Antibody Fv substitutions at the surface of regulatory protein GemA

The surface of regulatory protein GemA covered by this antibody Fv was largely helical, with a patch of aliphatic and aromatic side chains bordered by charged and polar residues.

Target sequence: MARTYTTIFAICKAHQLDYKDVVREYTGGETDSLRSLTDYQVENLEARLKALSKGDFKPKPGDAQRKKFISLAGKMRWGTTTLQIVKALDNWCLKQKYRKKLNDLNEAELNVLLTVFEAKVYSQYLSGIHK

Starting heavy and light variable domains: VH: EVQLEQSGAELMKPGASVKISCKATGYSFPLQGIEWIKQRPGHSLEWIGEIGIYSGVAYYNEKVKGKVTFTADASSNTAYMQLSSLTSEDSAVYYCARGFSGFDYWGQGTTLTVSS VL: DIELTQSPATLSVTPGDSVSLSCRASQSVNKNLHWYQQKSHESPRLLIKYASTRESGIPSRFSGSGSGTDFTLSINSVETEDFGVYFCQQRYSGSATFGGGTKLDIK

Folding the sequences together gives this model.
């Protein structure tokens, strides 16, 4: 059976998502290529995208902030995998005023901590690079 | 190291139902899923199916039709597997796992014993 | 379903021996074949993914080879910690299946 990605592309376009980021998330970072997925995996991904789109297609509150945290920590080489980076971020978050892991913080708490992280942790990393 | 925490051992009577939980620690991405695997004593591993924690979309091995129901609670990052109409054939260790093709993270397992 | 047949069922060796474990698929899975170790009362541990790629933290004495239908897990110079059961697993068409396992026993 010839496989098509038309529905996945349409959903990604409608929500301003890069389909490669979607595939990378689905595969836990193993690939960003639709052609690497089996027919079952394409169907599964499509079904999950449709369900998330129908269910108000919004990320969990705070997911944008969590992604920013992960991006910044990755730039600082806090880990070589997403799981290592998230573990390191959890350790940092638990030492902050809310005493919660990255996934347990609500959007307001994430905004506060992301501001601190950028201003004090990431800024100091950038200063160290220029030494 | 341990990324998946499962509920404790269960001792059940035939005909009952049981619900086993698997809590993902750390951040779970909306498109990723939890896999469920059964292992009877002295037997190999048997894939039961998978569920997306945020989407609620589930896929089942055809061999478990009518036996198993997956649910999930995105707010607690927890997946659930319910087994119905229990028989002695359901006595096994049940694992939850993560992975795209190979399963690189496993829960500690939940032992289910079905005995009259 | 794609069946995976592992052989031998049991392999008795002395520490220091080198061994090869076989996994045969009923149809081609290309390189979509993964190897696990399971010790008594433990969860399986992924050793090799995609036939030959060793997982992080797995000792170099473990290696995998093969493609299509015939796959081999090799253990060079078996150590006492290596005894246990080894499973192969495929997910070529979406649903996963496991082989019956090879028990690696001390002679």
């Amino acid at each position: 059976m010839a496989r098509t990605y038309t529905t996945i592309f349409a959903i990604c376009k409608a929500h301003q998502l890069d389909y490669k980021d979607v595939v990378r998330e689905y595969t836990g970072g193993e690939t960003d290529s639709l052609r690497s997925l089996t027919d079952y995996q394409v169907e599964n991904l499509e079904a999950r995208l449709k369900a998330l789109s129908k269910g108000d297609f919004k990320p969990k509150p705070g997911d944008a902030q969590r992604k920013k945290f992960i991006s910044l920590a990755g730039k600082m080489r806090w880990g070589t995998t997403t799981l290592q980076i998230v573990k390191a971020l959890d350790n940092w978050c638990l030492k902050q005023k809310y005493r919660k892991k990255l996934n347990d913080l609500n959007e307001a708490e994430l905004n506060v901590l992301l501001t601190v992280f950028e201003a004090k942790v990431y800024s100091q990393y950038l200063s160290g690079i220029h030494k | 190291e341990v990324q998946l925490e499962q509920s404790g051992a269960e001792l059940m009577k035939p005909g009952a139902s049981v619900k086993i939980s698997c809590k993902a620690t750390g951040y779970s991405f909306p498109l990723q899923g939890i896999e469920w695997i059964k292992q009877r004593p002295g037997h190999s591993l048997e894939w039961i199916g998978e569920i997306g924690i945020y989407s609620g979309v589930a896929y089942y091995n055809e061999k478990v039709k009518g036996k198993v129901t997956f649910t999930a609670d995105a707010s607690s990052n927890t997946a659930y597997m319910q087994l119905s109409s229990l028989t002695s054939e359901d006595s096994a260790v049940y694992y939850c796992a993560r992975g795209f093709s190979g399963f690189d993270y496993w829960g500690q397992g939940t032992t289910l014993t079905v005995s009259s | 379903d794609i069946e995976l047949t592992q052989s031998p069922a049991t392999l008795s060796v002395t520490p220091g021996d080198s061994v090869s474990l076989s996994c045969r698929a009923s149809q081609s899975v290309n390189k979509n074949l993964h190897w696990y170790q399971q010790k008594s009362h433990e969860s399986p541990r992924l050793l090799i993914k995609y036939a030959s790629t060793r997982e992080s933290g797995i000792p170099s004495r473990f290696s995998g080879s093969g493609s299509g239908t015939d796959f081999t897990l090799s253990i060079n110079s078996v150590e006492t910690e290596d005894f246990g059961v080894y499973f192969c697993q495929q997910r070529y068409s979406g649903s996963a299946t496991f082989g019956g396992g090879t028990k690696l026993d001390i002679k």

Residues are numbered sequentially along each chain, without an antibody scheme. Binder residues are marked heavy or light, and all others belong to the target. Every structure and binding effect described here, however plausible, was computed rather than measured.

In the starting model, heavy Leu31 lay among target Val22, Tyr26, Leu45, Leu49 and Leu52, heavy Phe100 rested against Tyr26 and its neighbours, and light Lys49 and light Tyr50 engaged Glu30. Each candidate was built on and compared with the baseline, the best design up to that point.

(1) With heavy Leu31 to Phe and heavy Phe100 to Ala applied, predicted binding was reduced. The CDR-H1 leucine had filled the hydrophobic patch, and the CDR-H3 phenylalanine had covered target Tyr26, Thr27, Glu30, Leu37 and Gln41. The candidate could not be placed reliably, so crowding at the first site and lost packing at the second remained conjectures.

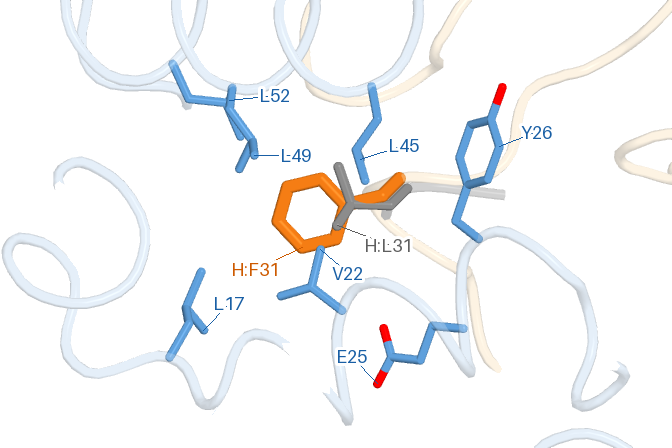
Heavy Leu31 to Phe near target Val22, Tyr26 and Leu49, with the old side chain gray, the new one orange and target residues blue. Only one of the repeated predictions is pictured each time, with dashes for its possible hydrogen bonds; the text goes by what most predictions agree on, which may be fewer bonds.

(2) Heavy Gln32 to Tyr with heavy Tyr59 to Asn appeared to impair modelled binding. The CDR-H1 glutamine had hydrogen-bonded to the backbone of target Glu25, while the CDR-H2 tyrosine had lain against Tyr40 and Asn44. Either interaction may have suffered, but no dependable complex emerged.

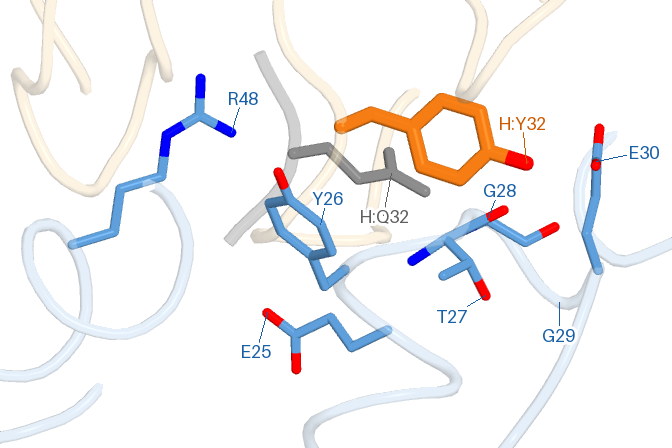
Heavy Gln32 to Tyr, overlaid on the earlier pose, near target Glu25, Tyr26 and Arg48.

(3) Taken together, heavy Leu31 to Met and heavy Val57 to Gly were predicted to disfavor binding. The CDR-H2 valine had contacted target Ala47 and Arg48, and glycine left no side chain to do so. Flexible methionine may also have fitted the hydrophobic patch less well than leucine, although the new binding geometry was uncertain.

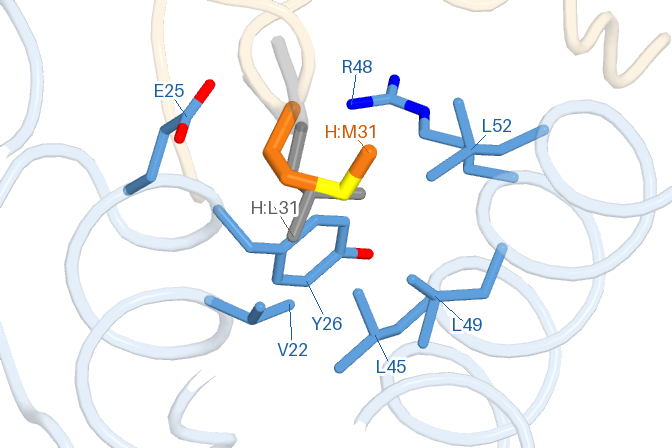
Heavy Leu31 to Met among target Val22, Tyr26, Leu45 and Leu52.

(4) The candidate carrying heavy Tyr54 to Lys and heavy Ser55 to Asp, both in CDR-H2, performed on par with the baseline in the predictions. The aspartate kept serine's packing against target Arg48 and Leu52 and added a salt bridge to Arg48, while the lysine, like the tyrosine, only grazed Leu52. Heavy Leu31 lost Leu45 and Leu49, and heavy Tyr27 lost Arg66, possibly offsetting the new ion pair. The starting design remained the baseline.

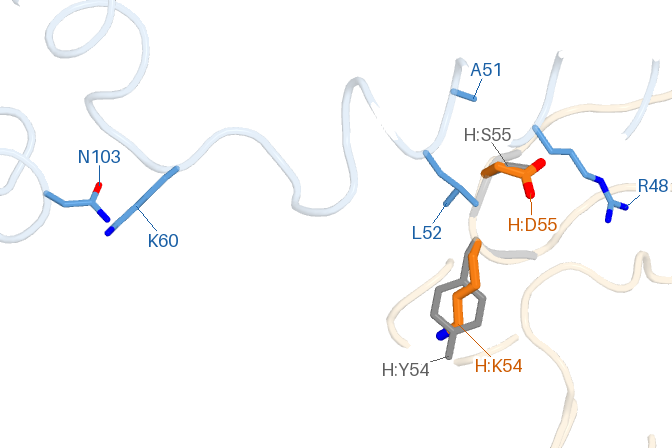
Heavy Ser55 to Asp and heavy Tyr54 to Lys, with target Arg48, Leu52 and Lys60.

(5) With heavy Leu31 to Val and heavy Glu50 to Arg in place, expected binding was sharply reduced. The CDR-H2 glutamate had formed a salt bridge with target Arg48 and hydrogen bonds with Tyr40 and Asn44. Reversing its charge plausibly repelled Arg48, and valine may have been too short for the hydrophobic patch. No trustworthy structure was available to check either idea.

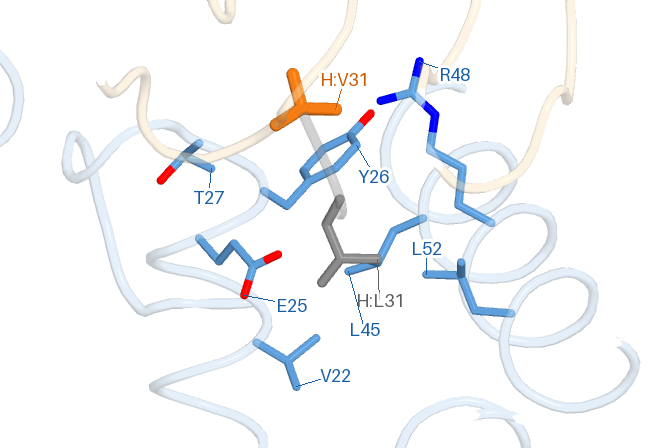
Heavy Leu31 to Val, overlaid on the earlier pose, near target Val22, Tyr26 and Leu45.

(6) Heavy Ser55 to Asp with light Tyr92 to Glu appeared to improve predicted binding, and both entered the baseline. The aspartate again added a salt bridge to target Arg48, whereas the CDR-L3 residue only brushed Thr38 before and after. Heavy Phe29 exchanged Thr82 for Lys67, heavy Leu31 lost Leu45, and heavy Tyr105 lost Leu83. Charge pairing may have helped, but the same bridge had brought no net gain in candidate 4.

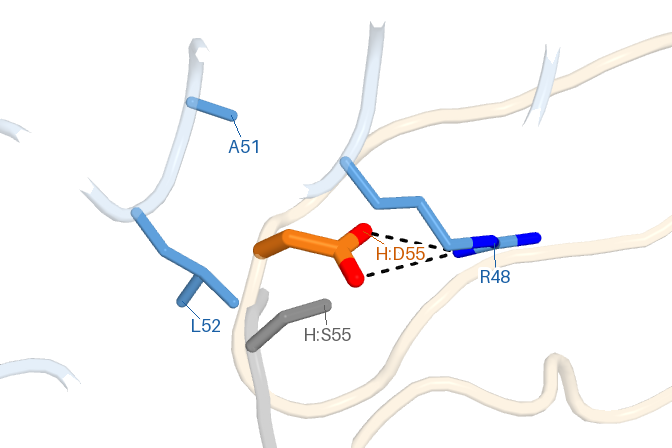
Heavy Ser55 to Asp beside target Arg48, Ala51 and Leu52.

(7) As a pair, heavy Leu31 to Arg and light Glu92 to Ile appeared to disfavor computed binding. In this baseline, the leucine contacted target Tyr26 and made a backbone hydrogen bond to Arg48. In a shifted pose, arginine lost that bond but lay along Val22, Glu25 and Tyr26 and formed a salt bridge with Glu25. Placing a charge in the nonpolar patch may have cost more than the bridge returned. Light position 92 stayed peripheral.

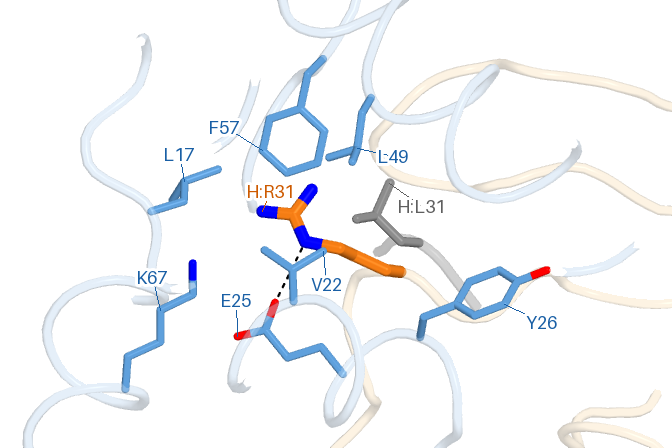
Heavy Leu31 to Arg with target Val22, Glu25 and Tyr26.

(8) The candidate with heavy Ser28 to Arg and heavy Gln32 to His was predicted to perform worse than the baseline. The CDR-H1 serine had lacked a stable partner, whereas arginine reached target Phe57 and Lys60 and paired with Asp63. Histidine kept glutamine's contacts with Tyr26 and added a hydrogen bond to the Glu25 backbone. These gains did not explain the result, though the binder also moved and heavy Leu31 lost its backbone bond to Arg48.

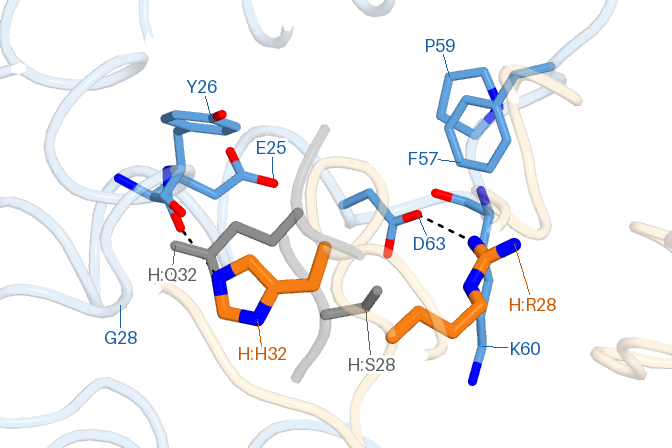
Heavy Gln32 to His and heavy Ser28 to Arg, with target Glu25, Tyr26, Phe57 and Asp63.

(9) With heavy Phe29 to Thr and heavy Val57 to Asp applied, modelled binding fell steeply. The CDR-H1 ring had contacted target Gly28, Asp63 and Lys67, and the valine had covered Ala47 and Arg48. Aspartate may have been poorly suited to that packing role despite the nearby positive charge, but the candidate's placement was too uncertain to tell.

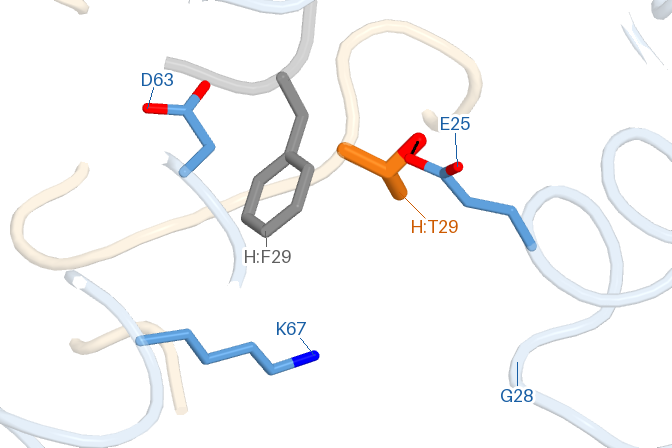
Heavy Phe29 to Thr near target Gly28, Asp63 and Lys67.

(10) Heavy Phe29 to Ser with light Gly94 to His appeared to improve computed binding, and both were carried forward. Serine traded the ring's packing for a hydrogen bond to target Glu25. In CDR-L3, histidine settled against Tyr40, which glycine had scarcely reached. The binder shifted, gaining a backbone hydrogen bond between light Arg91 and Tyr40, while heavy Glu50 lost its bridge to Arg48 and heavy Phe100 lost Leu37. Either substitution could have driven the gain.

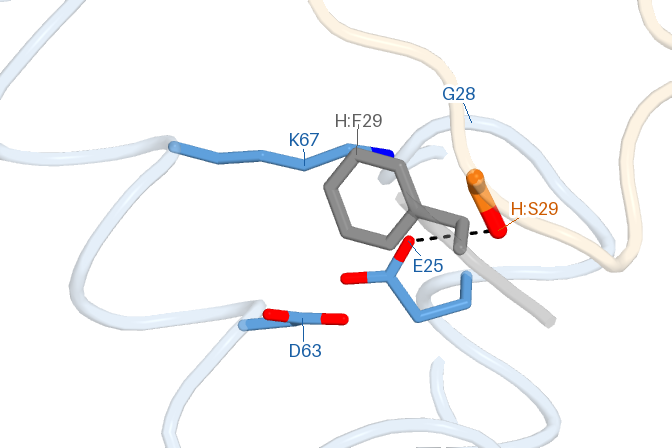
Heavy Phe29 to Ser with target Glu25, Asp63 and Lys67.

(11) Taken together, heavy Gly52 to Leu and light Glu92 to Asp strongly disfavored predicted binding. Leucine pressed against target Arg48, which the CDR-H2 glycine had only skimmed. Despite some gains elsewhere, including a restored bridge from heavy Glu50, heavy Asp55 lost its hold on Arg48 and heavy Val57 lost Ala47, suggesting that the added bulk displaced useful neighbours. The light aspartate made only marginal contact.

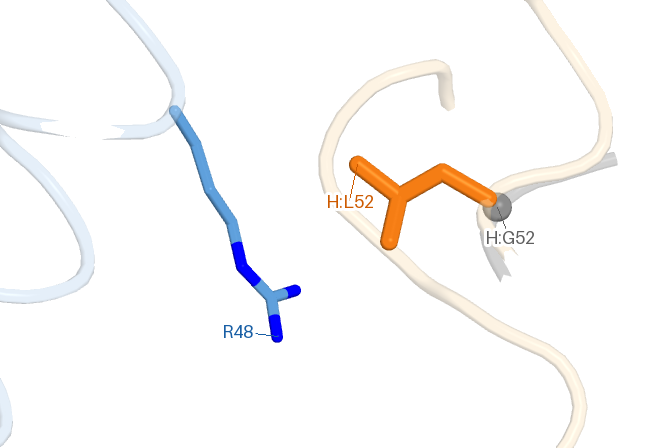
Heavy Gly52 to Leu beside target Arg48, with the old binder overlaid on the new pose.

(12) The candidate bearing heavy Gln32 to Tyr and heavy Phe100 to Gln fared worse than the baseline in the calculations. Heavy position 32 made only glancing contacts in either form. The new CDR-H3 glutamine kept target Tyr26 and made hydrogen bonds to it and to Tyr40, but gave up the ring's packing against Thr27 and Gln41. Broad aromatic coverage may have been worth more than these polar bonds.

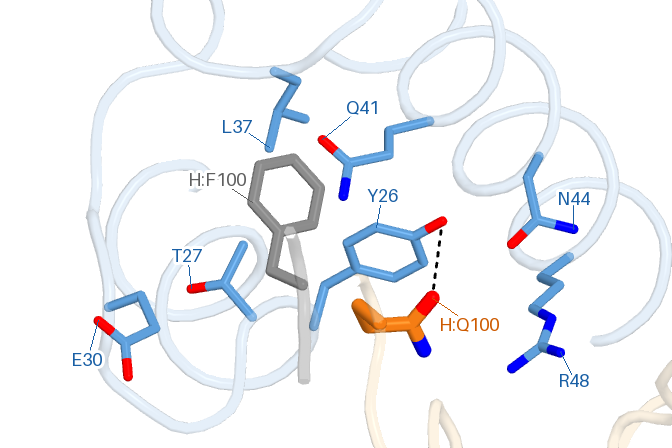
Heavy Phe100 to Gln with target Tyr26, Thr27 and Gln41.

(13) With heavy Arg98 to Asp and heavy Ser101 to Asn introduced in CDR-H3, predicted binding was enhanced, and both joined the baseline. Serine had made no lasting contact, whereas the longer asparagine hydrogen-bonded to target Gln41. This pairing of amides was a plausible contributor. Heavy position 98 had no consistent target partner in either form, but an indirect effect could not be excluded.

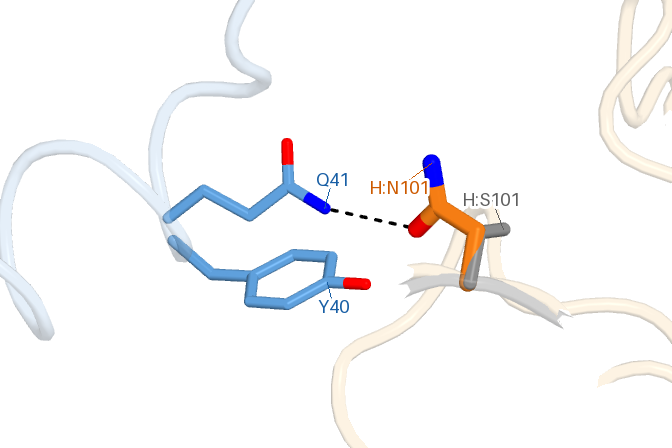
Heavy Ser101 to Asn near target Tyr40 and Gln41, with the old binder overlaid on the new pose.

(14) Heavy Gly26 to Gln with heavy Tyr54 to Met appeared to leave modelled binding about the same, and neither was retained. Both positions had previously made little or no contact. The CDR-H1 glutamine now reached target Leu83, the methionine met Phe57, and heavy Tyr27 touched Arg66. These contacts may have been too peripheral to matter.

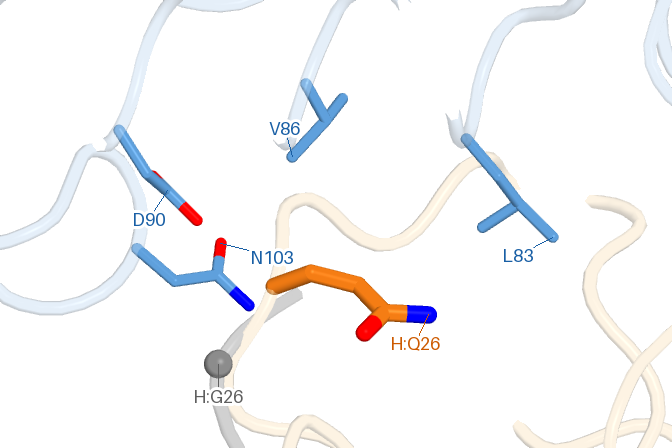
Heavy Gly26 to Gln near target Leu83, Val86 and Asn103.

(15) In combination, heavy Gly52 to Phe and heavy Val57 to Tyr were predicted to disfavor binding severely. Both rings lay against target Arg48, but valine's contact with Ala47 disappeared and the binder moved. Heavy Leu31 lost Val22 and its backbone bond to Arg48, and heavy Asp55 lost Leu52. As in candidate 11, crowding around Arg48 was a likely cause.

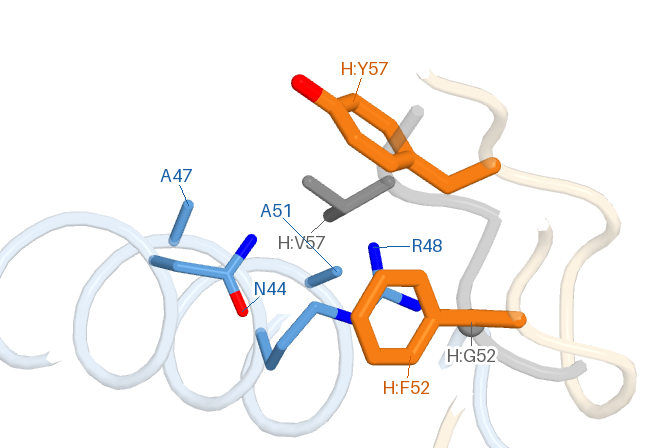
Heavy Val57 to Tyr and heavy Gly52 to Phe, with target Asn44, Ala47 and Arg48.

(16) The candidate with heavy Glu50 to Leu and heavy Tyr54 to Val was computed to perform far worse than the baseline. The original residues had only grazed target Asn44 and Leu52, respectively, and the candidate yielded no reliable complex. The contacts therefore did not account for so large a loss.

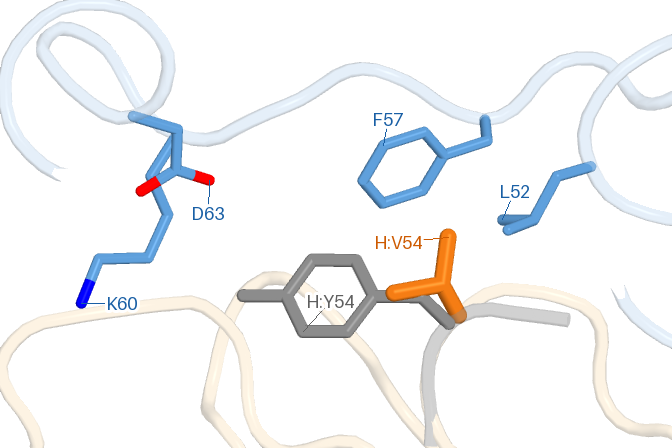
Heavy Tyr54 to Val, overlaid on the earlier pose, near target Leu52, Phe57 and Lys60.

Candidate 13 was the best design overall, with a confidently modelled interface and far better predicted binding than the start. It carried heavy Phe29 to Ser, heavy Ser55 to Asp, heavy Arg98 to Asp, heavy Ser101 to Asn, light Tyr92 to Glu and light Gly94 to His.

Final sequence: VH: EVQLEQSGAELMKPGASVKISCKATGYSSPLQGIEWIKQRPGHSLEWIGEIGIYDGVAYYNEKVKGKVTFTADASSNTAYMQLSSLTSEDSAVYYCADGFNGFDYWGQGTTLTVSS VL: DIELTQSPATLSVTPGDSVSLSCRASQSVNKNLHWYQQKSHESPRLLIKYASTRESGIPSRFSGSGSGTDFTLSINSVETEDFGVYFCQQRESHSATFGGGTKLDIK

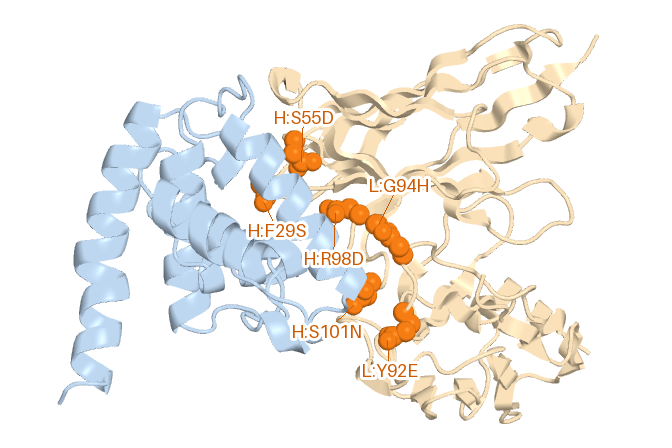
The whole final complex, with the target pale blue, the binder pale orange and side chains that differ from the start as orange spheres.

Because substitutions came in pairs, preferences at single positions remained inferences. The predictions favored two hydrophobic anchors: heavy Leu31 against target Val22, Tyr26, Leu45 and Leu52, and heavy Phe100 across Tyr26, Thr27, Leu37 and Gln41. Around Arg48, they favored an acid at heavy position 55, a compact nonpolar side chain at heavy position 57 and glycine at heavy position 52. Polar residues completed the interface, with heavy Ser29 at Glu25, heavy Asn101 at Gln41, and light Lys49 and light Tyr50 at Glu30, while the ring of light His94 and nearby backbone hydrogen bonds held Tyr40. The predictions disfavored candidates that replaced either anchor, added bulk beside Arg48, or changed heavy Gln32, heavy Glu50 or heavy Val57, and they showed no net benefit from reaching toward target Phe57 or Leu83.